# Fitting a helical minibinder to a PssE/Cps14G family glycosyltransferase

How does a small protein cover greasy side chains without stranding the charges beside them? That is the problem posed by this site on a PssE/Cps14G family polysaccharide biosynthesis glycosyltransferase from Bacteroidales. Its helices and loops mix isoleucine, leucine and phenylalanine with lysine, glutamate and glutamine. Burying nonpolar surface generally helps binding, but polar groups that lose their water need new partners.

Target sequence, possibly one domain of the protein: MIFITVGTQPQLFKRLFDEIVRLVENGTIMDDIVAQTGFNSVNSDKIKTFDFIPSQQLLEYVNKADLIVSHGGTGSIIPALKLGKKVIGIPRLSKFGEHINDHQMDLINQLSAEGFIIPIYDIKELGPKIIESINFVPKKFVSGQSEIISKISEFINNN

Starting binder, 65 residues in three helices: DEEIEELKEKIIKKLGQFPEDRQKEITKLLIEAIERSKNIKKVLKKFVPDLTIAVLEYQFEQEQQ

In silico complex, binder last:
């Protein structure tokens, strides 16, 4: 099952849902798809949709998923990474009216550069990247804030 | 070395997301790690991902409060 989540921002993320519908309807994606759509309308009976769901229910879908397709929000991506899930990240961009700024780009750039997620910047990459995700091995997202000091200390003590 | 300078810039930017006392503590440990290993590039490459995780967890927890 592929789980899609786009946050709760009032701006539409239409280019994502238009491409998902295209890929499902042309048979490129055969997986079961569940989407948290926010304010977006999705015109396909092949996609199970929820506009908004409680955080606990969101986490249940993330845990069941084989792949997460997410906007560039920490509230969506960090829980998925903590569960060791494969994530495709797509930043909402101001030039498309999807967000008030481009801060989601910074998160996606940072995480992809370090091997935690698969980034998408051009929506046409979505189909190919879903296929590539089968063999993607994400870097482990171990608890970091409380552990960074102990990890450096262990390195020092072992060298 | 351009790679070392790029890694330093990443480290400084990520550290700036923490309170000042946390920045000082982590910086002190990184310098000690570099001195022990005698290899600045190895240390910076090793801990850039761990620092990214720490910053993102800190930001996520601040948003929950």
């Amino acid at each position: 099952m592929i789980f899609i989540t786009v946050g709760t921002q009032p701006q539409l993320f239409k280019r994502l849902f238009d491409e998902i519908v295209r890929l499902v309807e042309n048979g490129t994606i055969m997986d079961d798809i569940v989407a948290q759509t926010g304010f977006n309308s999705v015109n396909s009976d092949k996609i199970k949709t929820f506009d908004f769901i409680p955080s606990q229910q969101l986490l249940e879908y993330v845990n069941k998923a084989d792949l997460i397709v997410s906007h560039g929000g920490t509230g969506s991506i960090i829980p998925a990474l903590k569960l060791g899930k494969k994530v495709i990240g797509i930043p909402r961009l101001s030039k498309f009216g999807e967000h008030i700024n481009d801060h989601q780009m910074d998160l996606i750039n940072q995480l992809s550069a370090e091997g935690f997620i698969i980034p998408i910047y051009d929506i046409k990459e979505l189909g190919p990247k879903i296929i590539e995700s089968i063999n993607f091995v994400p870097k482990k997202f171990v608890s970091g804030q409380s552990e960074i000091i102990s990890k450096i200390s262990e390195f020092i003590n072992n060298n | 070395d351009e790679e070392i300078e790029e890694l330093k810039e990443k480290i400084i930017k990520k550290l700036g997301q923490f309170p000042e006392d946390r920045q000082k503590e982590i910086t002190k440990l990184l310098i000690e790690a570099i001195e022990r290993s005698k290899n600045i590039k190895k240390v910076l490459k090793k801990f850039v991902p761990d620092l990214t995780i720490a910053v993102l967890e800190y930001q996520f927890e601040q948003e929950q409060q």

All structures and binding changes here are a computer model's predictions, not measurements. Each mutant is compared with the parent sequence, the best design up to that point.

## Methionine in place of Glu57

The starting binder has no reliable placement on the target, so Glu57, in helix 3, has no known partners. What does an uncharged methionine do here?

Prediction: Computed binding goes down, and the parent sequence stays. The mutant's position is also uncertain, leaving no contacts to explain the result.

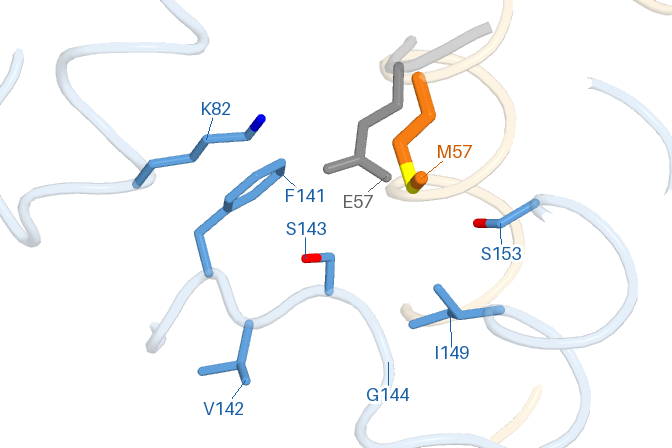
Methionine in place of binder Glu57 near target Lys82, Phe141 and Ser143, with the old side chain gray, the new one orange and target residues blue. These views use one predicted model apiece and draw its polar contacts as dashes; only those that persist from model to model count as bonds in the text.

## Tryptophan in place of Arg22, glycine in place of Phe47

Neither Arg22 in helix 2 nor Phe47 in helix 3 has established contacts. How does adding one aromatic side chain and removing another fare?

Prediction: The mutant scores below the parent sequence and is dropped. It remains unplaced. Glycine may weaken the helix, but the two effects cannot be separated.

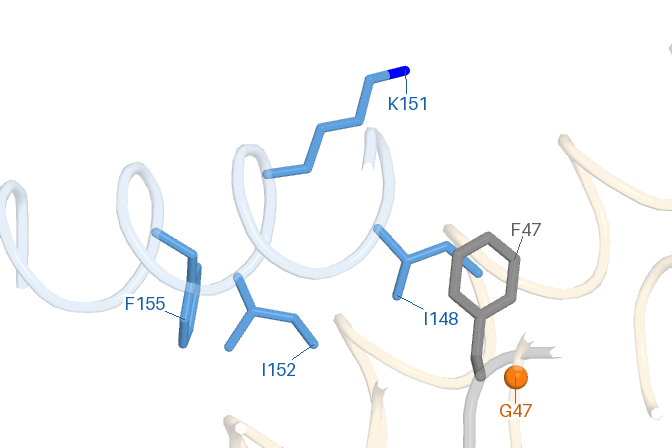
Glycine in place of binder Phe47, with target Ile148, Lys151, Ile152 and Phe155.

## Isoleucine in place of Glu32

Glu32, in helix 2, likewise has no dependable partner. What follows from making it nonpolar?

Prediction: Computed binding is essentially unchanged, so the parent sequence stands. Ile32 rests against target Ile156, but that hydrophobic contact apparently adds too little to matter.

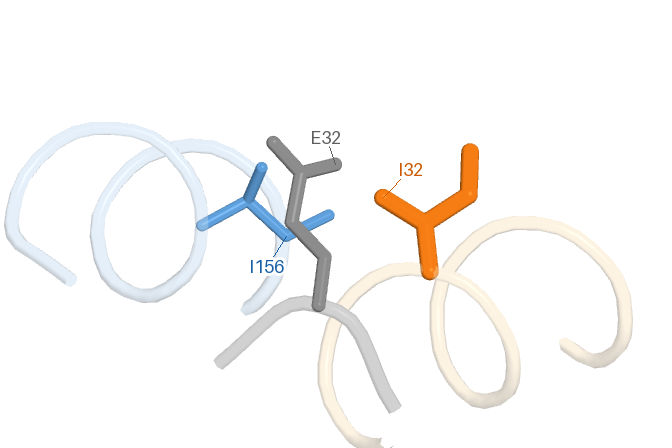
Isoleucine in place of binder Glu32, with target Ile156.

## Tyrosine in place of Leu56

Leu56 sits in helix 3, also without assignable contacts. What does a larger, hydroxyl-bearing ring do?

Prediction: The mutation is predicted to stabilize the complex and is carried forward. The binder now has a credible pose, with Tyr56 against target Ile78, Leu107, Gln110 and Leu111 and hydrogen-bonded to Gln110. Tyrosine probably suits this mixed patch by covering nonpolar surface while offering a polar partner.

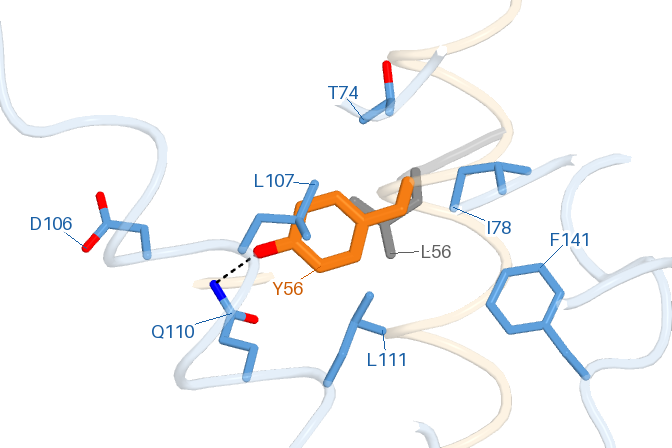
Tyrosine in place of binder Leu56, with target Ile78, Leu107, Gln110 and Leu111.

## Aspartate in place of Pro49

Pro49, in helix 3, lies against target Lys139. How does an acid fare beside that lysine?

Prediction: Predicted affinity decreases sharply, and proline stays. The binder loses its defined position, so no salt bridge can be claimed. Proline's compact ring or its restraint on the backbone may matter more than a possible charge pair.

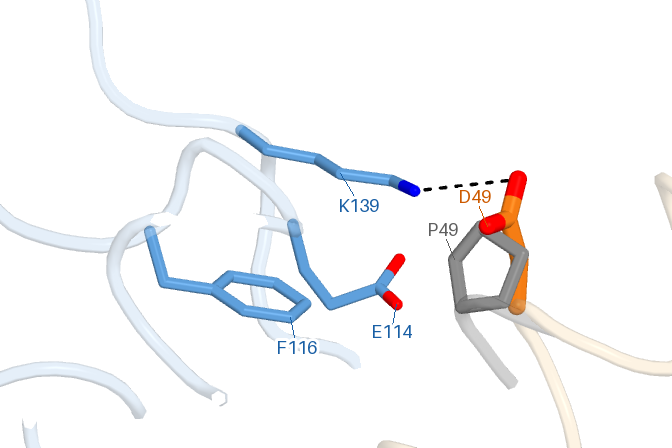
Aspartate in place of binder Pro49, with target Glu114, Phe116 and Lys139.

## Methionine in place of Val48, aspartate in place of Glu57

In helix 3, Val48 only grazes target Glu114. Glu57 forms a salt bridge with target Lys82 and hydrogen bonds to Ser143 and the backbone of Gly144 and Gln145. What comes of lengthening one and shortening the other?

Prediction: Computed binding goes up, and both mutations join the parent sequence. Met48 reaches Glu114, while Asp57 keeps the salt bridge and the Gln145 backbone bond. Binder Pro49, Asp50 and Thr52 gain contacts with target Phe116, Lys151 and Gln110, respectively, though binder Lys14 and Arg22 lose some. Helix 3 may seat more closely, but neither mutation can be credited alone.

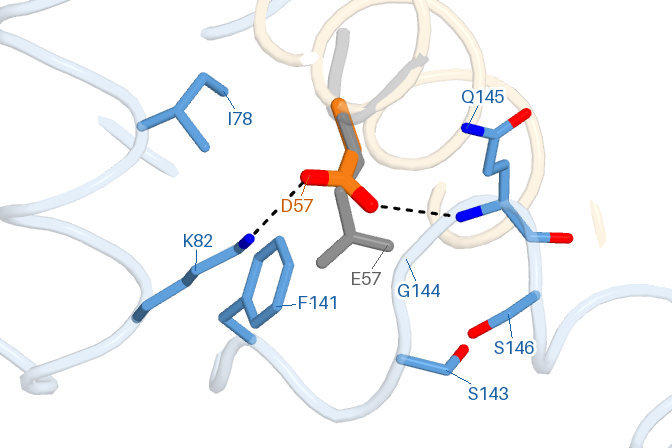
Aspartate in place of binder Glu57, with target Lys82, Ser143, Gly144 and Gln145.

## Valine in place of Ala33, methionine in place of Ile53

Ala33 in helix 2 touches target Phe155 and Ile156, and Ile53 in helix 3 meets target Phe116 and Phe141. What happens when these nonpolar side chains change shape?

Prediction: The pair is computed to be unfavorable and is discarded. Both positions keep their partners, and Met53 adds target Ser143, but binder Ser37, Thr52 and Tyr56 each lose a contact. Extra bulk or reach may nudge neighboring residues off the surface.

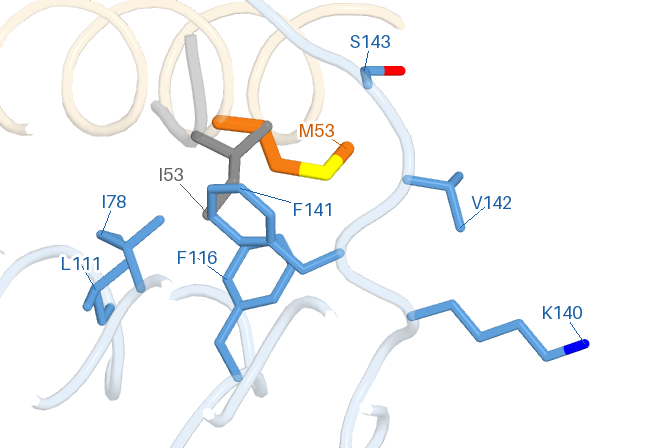
Methionine in place of binder Ile53, with target Phe116, Phe141 and Ser143.

## Isoleucine in place of Asp50, threonine in place of Glu63

Asp50 forms a salt bridge with target Lys151, and Glu63 hydrogen-bonds to target Thr74. What is the effect of removing both acids from helix 3?

Prediction: Predicted affinity decreases, so both acids remain. Ile50 touches target Ile148 and Lys151, Thr63 finds no lasting partner, and binder Pro49 loses its contacts. New packing and extra hydrogen bonds from binder Asp57 seem not to repay these losses.

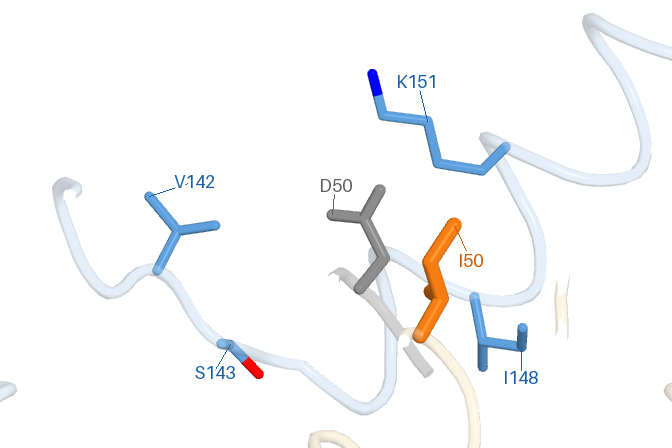
Isoleucine in place of binder Asp50, with target Ser143, Ile148 and Lys151.

## Leucine in place of Lys14, tyrosine in place of Phe60

Lys14 in helix 1 hydrogen-bonds to target Gln110. Phe60 in helix 3 covers target Thr74, Gly75, Ile78 and Pro79. How does losing an amine and adding a hydroxyl turn out?

Prediction: This mutant scores above the parent sequence and replaces it. Tyr60 covers the same patch, and Leu14 merely brushes Gln110. Elsewhere, binder Lys13 gains a salt bridge with target Asp106, while binder Gln17 and Asp50 hydrogen-bond to target Gln110 and Ser143, respectively. The benefit may be indirect, and either mutation could be responsible.

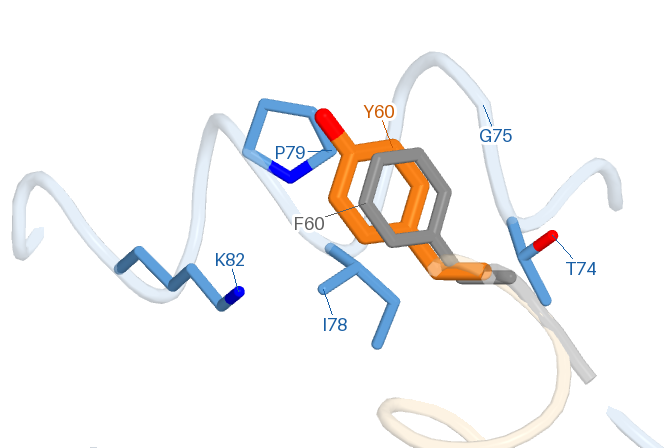
Tyrosine in place of binder Phe60, with target Thr74, Gly75, Ile78 and Pro79.

## Glutamate in place of Thr52, asparagine in place of Glu63

Thr52 nestles against target Gln110, Leu111 and Glu114, while Glu63 bonds to target Thr74. What does relocating a negative charge along helix 3 do?

Prediction: The mutations are predicted to destabilize the complex severely and are dropped. The binder shifts, leaving Glu52 in faint contact with Thr74, Asn63 unpartnered and binder Asp50 near the like charge of target Glu114. A longer acid plausibly fits poorly beside Leu111 and Glu114, although the change at 63 may contribute.

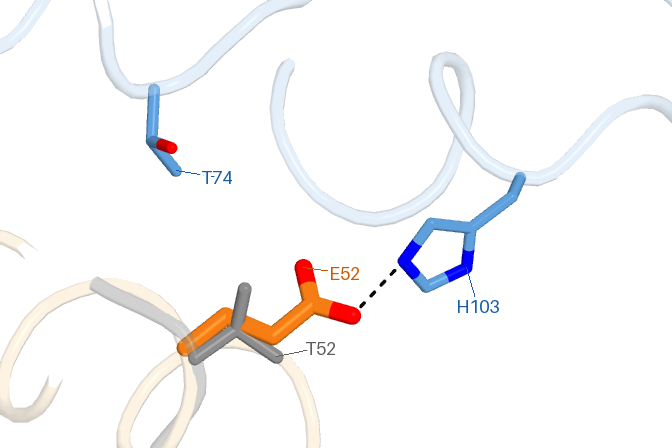
Glutamate in place of binder Thr52, with target Thr74 and His103 and the old binder overlaid on the new pose.

## Lysine in place of Arg22

Arg22, in helix 2, hydrogen-bonds to target Gln145. How does another positive side chain compare?

Prediction: The two score about level, and arginine is retained. Lys22 bonds to Gln145 and its backbone, suggesting that either long hydrogen-bond donor can serve.

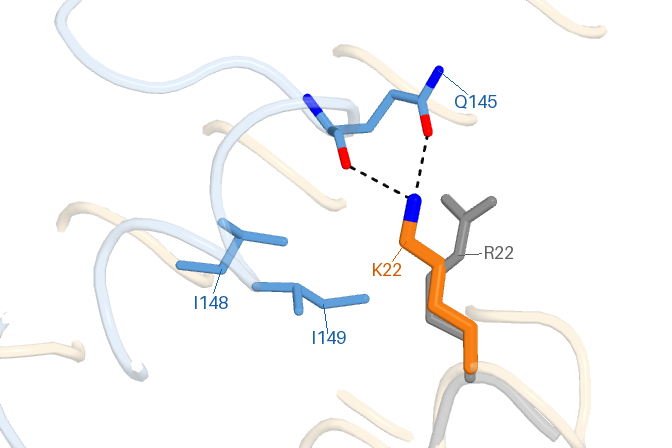
Lysine in place of binder Arg22, with target Gln145, Ile148 and Ile149.

## Arginine in place of Leu29, histidine in place of Tyr60

Leu29 in helix 2 contacts target Ile149, Ile152 and Ile156, and Tyr60 covers the patch around target Ile78 and Pro79. What do more polar residues do here?

Prediction: Computed binding goes down steeply, and the parent sequence stays. No reliable pose remains. Burying a charge among isoleucines is probably costly, and histidine offers less nonpolar surface, but their shares are unknown.

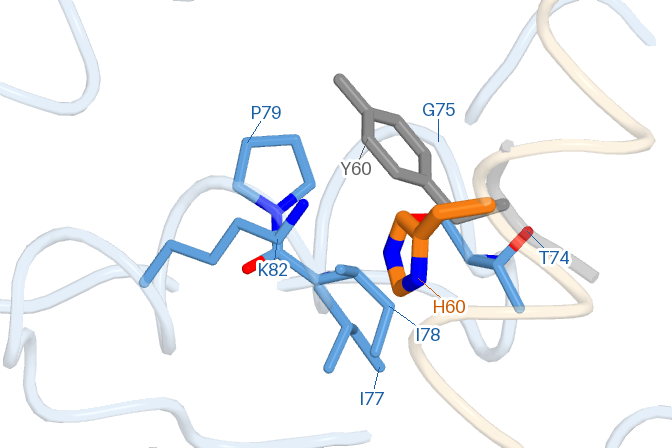
Histidine in place of binder Tyr60, overlaid on the parent's pose, with target Thr74, Gly75, Ile78 and Pro79.

## Phenylalanine in place of Pro49

Pro49 now touches both Phe116 and Lys139 of the target. How does an aromatic ring fare there?

Prediction: The mutation is computed to be strongly unfavorable and is discarded. The binder's placement becomes uncertain, as with aspartate, suggesting that proline's shape matters more than hydrophobicity.

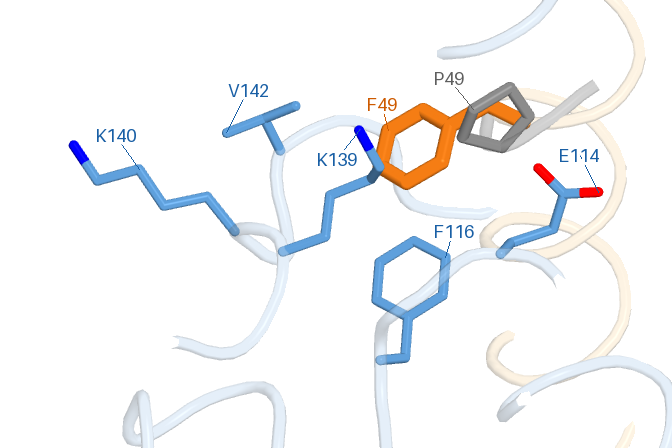
Phenylalanine in place of binder Pro49, overlaid on the parent's pose, with target Glu114, Phe116 and Lys139.

## Glutamine in place of Glu25, leucine in place of Pro49

Glu25 in helix 2 leans on target Ile149, and Pro49 on target Phe116 and Lys139. What results from an amide and an aliphatic side chain?

Prediction: The mutant scores far below the parent sequence and is dropped, again without a settled pose. The other substitutions at 49 make proline's loss the likelier cause, though Gln25 is untested alone.

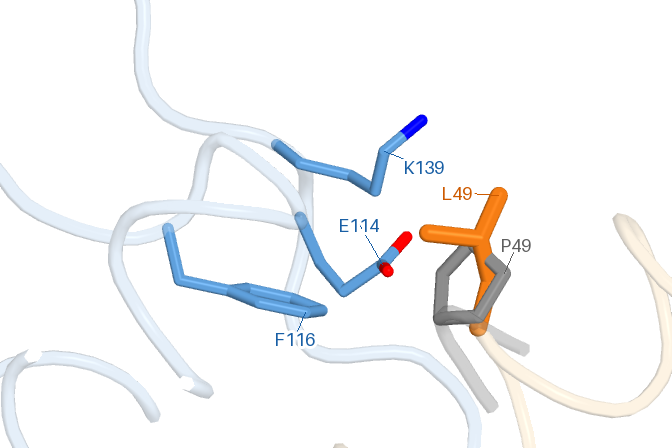
Leucine in place of binder Pro49, overlaid on the parent's pose, with target Glu114, Phe116 and Lys139.

## Threonine in place of Ser37

Ser37, in helix 2, touches target Phe155. What does one more methyl group do?

Prediction: Predicted affinity increases, and threonine enters the parent sequence. Thr37 contacts both Phe155 and Asn159 of the target. The methyl likely fills space at the interface's edge, even as binder Gln17 and Asp50 give up hydrogen bonds.

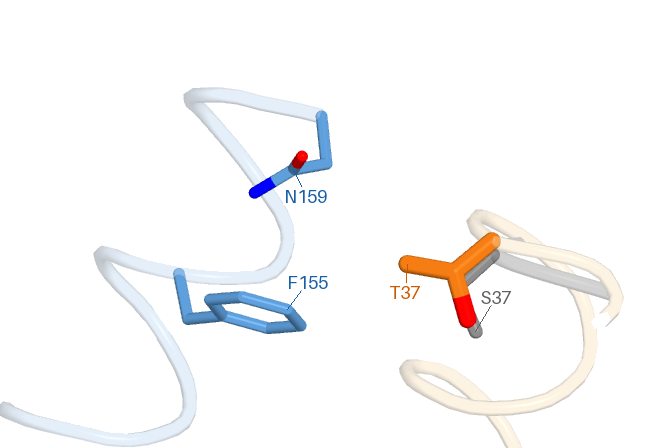
Threonine in place of binder Ser37, with target Phe155 and Asn159.

## Histidine in place of Met48, isoleucine in place of Asp50

Met48 lies along target Glu114, and Asp50 pairs with target Lys151. What happens when the first becomes polar and the second nonpolar?

Prediction: Together they are predicted to destabilize the complex, so neither is kept. His48 hydrogen-bonds to Glu114 and Ile50 meets target Ile148, but the salt bridges from binder Asp50 and Lys13 disappear, as do Pro49's contacts. Both mutants containing Ile50 fall behind, which suggests a preference for aspartate without isolating it.

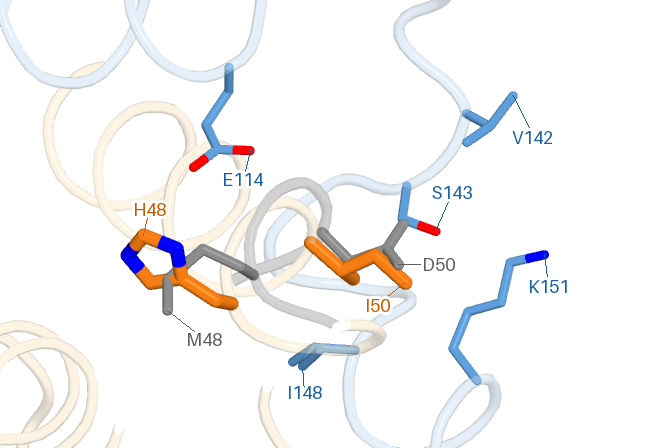
Histidine in place of binder Met48 and isoleucine in place of Asp50, with target Glu114, Ile148 and Lys151.

## Glutamate in place of Ile31

Ile31, in helix 2, makes no consistent contact with the target. What does a charge do here?

Prediction: Computed binding holds steady, and the parent sequence is retained. Glu31 also stays clear of the target, which probably explains the tolerance.

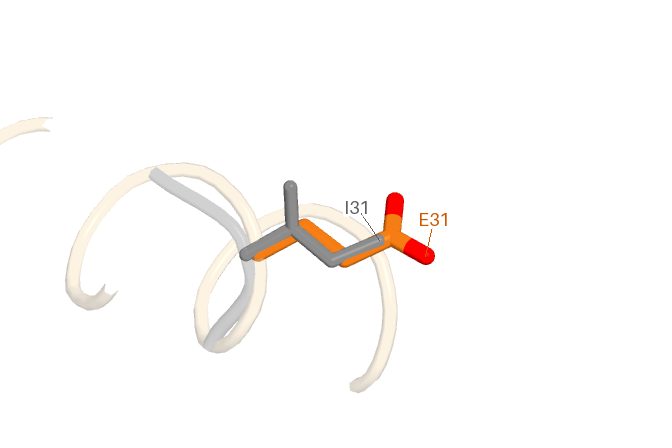
Glutamate in place of binder Ile31, with no target residue close enough to be drawn.

## What the target asks of a binder

The best design is the Thr37 mutant, carrying Leu14, Thr37, Met48, Tyr56, Asp57 and Tyr60. It scores far above the starting binder, and its interface is confidently predicted.

Final sequence: DEEIEELKEKIIKLLGQFPEDRQKEITKLLIEAIERTKNIKKVLKKFMPDLTIAVYDYQYEQEQQ

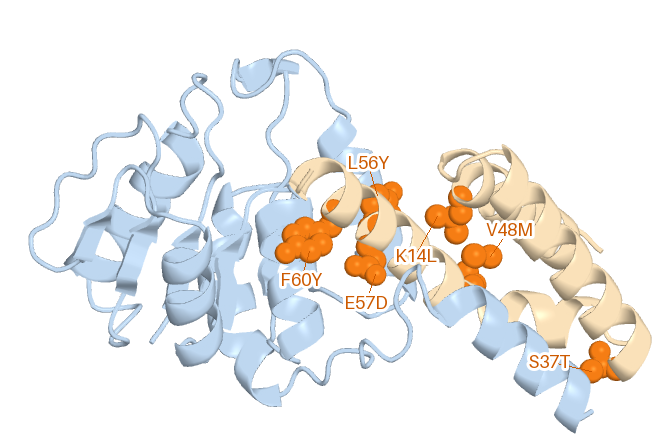
The final complex, with the target pale blue, the binder pale orange and side chains that differ from the start as orange spheres.

The predictions favor an interface carried by helices 2 and 3. Binder Leu29, Ala33, Phe47 and Leu51 supply nonpolar side chains to the target helix bearing Ile148, Ile152, Phe155 and Ile156, with Thr37 at the edge. Binder Ile53 meets target Phe116 and Phe141, while tyrosines at 56 and 60 cover the region around target Ile78. Tyr56 and Thr37 each improve computed binding alone.

Around this core, the favored design matches charges: binder Asp50 with target Lys151, Asp57 with Lys82, and Lys13 with Asp106. Binder position 22 accepts arginine or lysine, and position 31 tolerates a charge.

Above all, the predictions favor keeping proline at binder position 49. With less certainty, since these mutations come in pairs, they argue against charges at 29 and 52, histidine at 60, reshaping 33 and 53, and removing the acids at 50 and 63.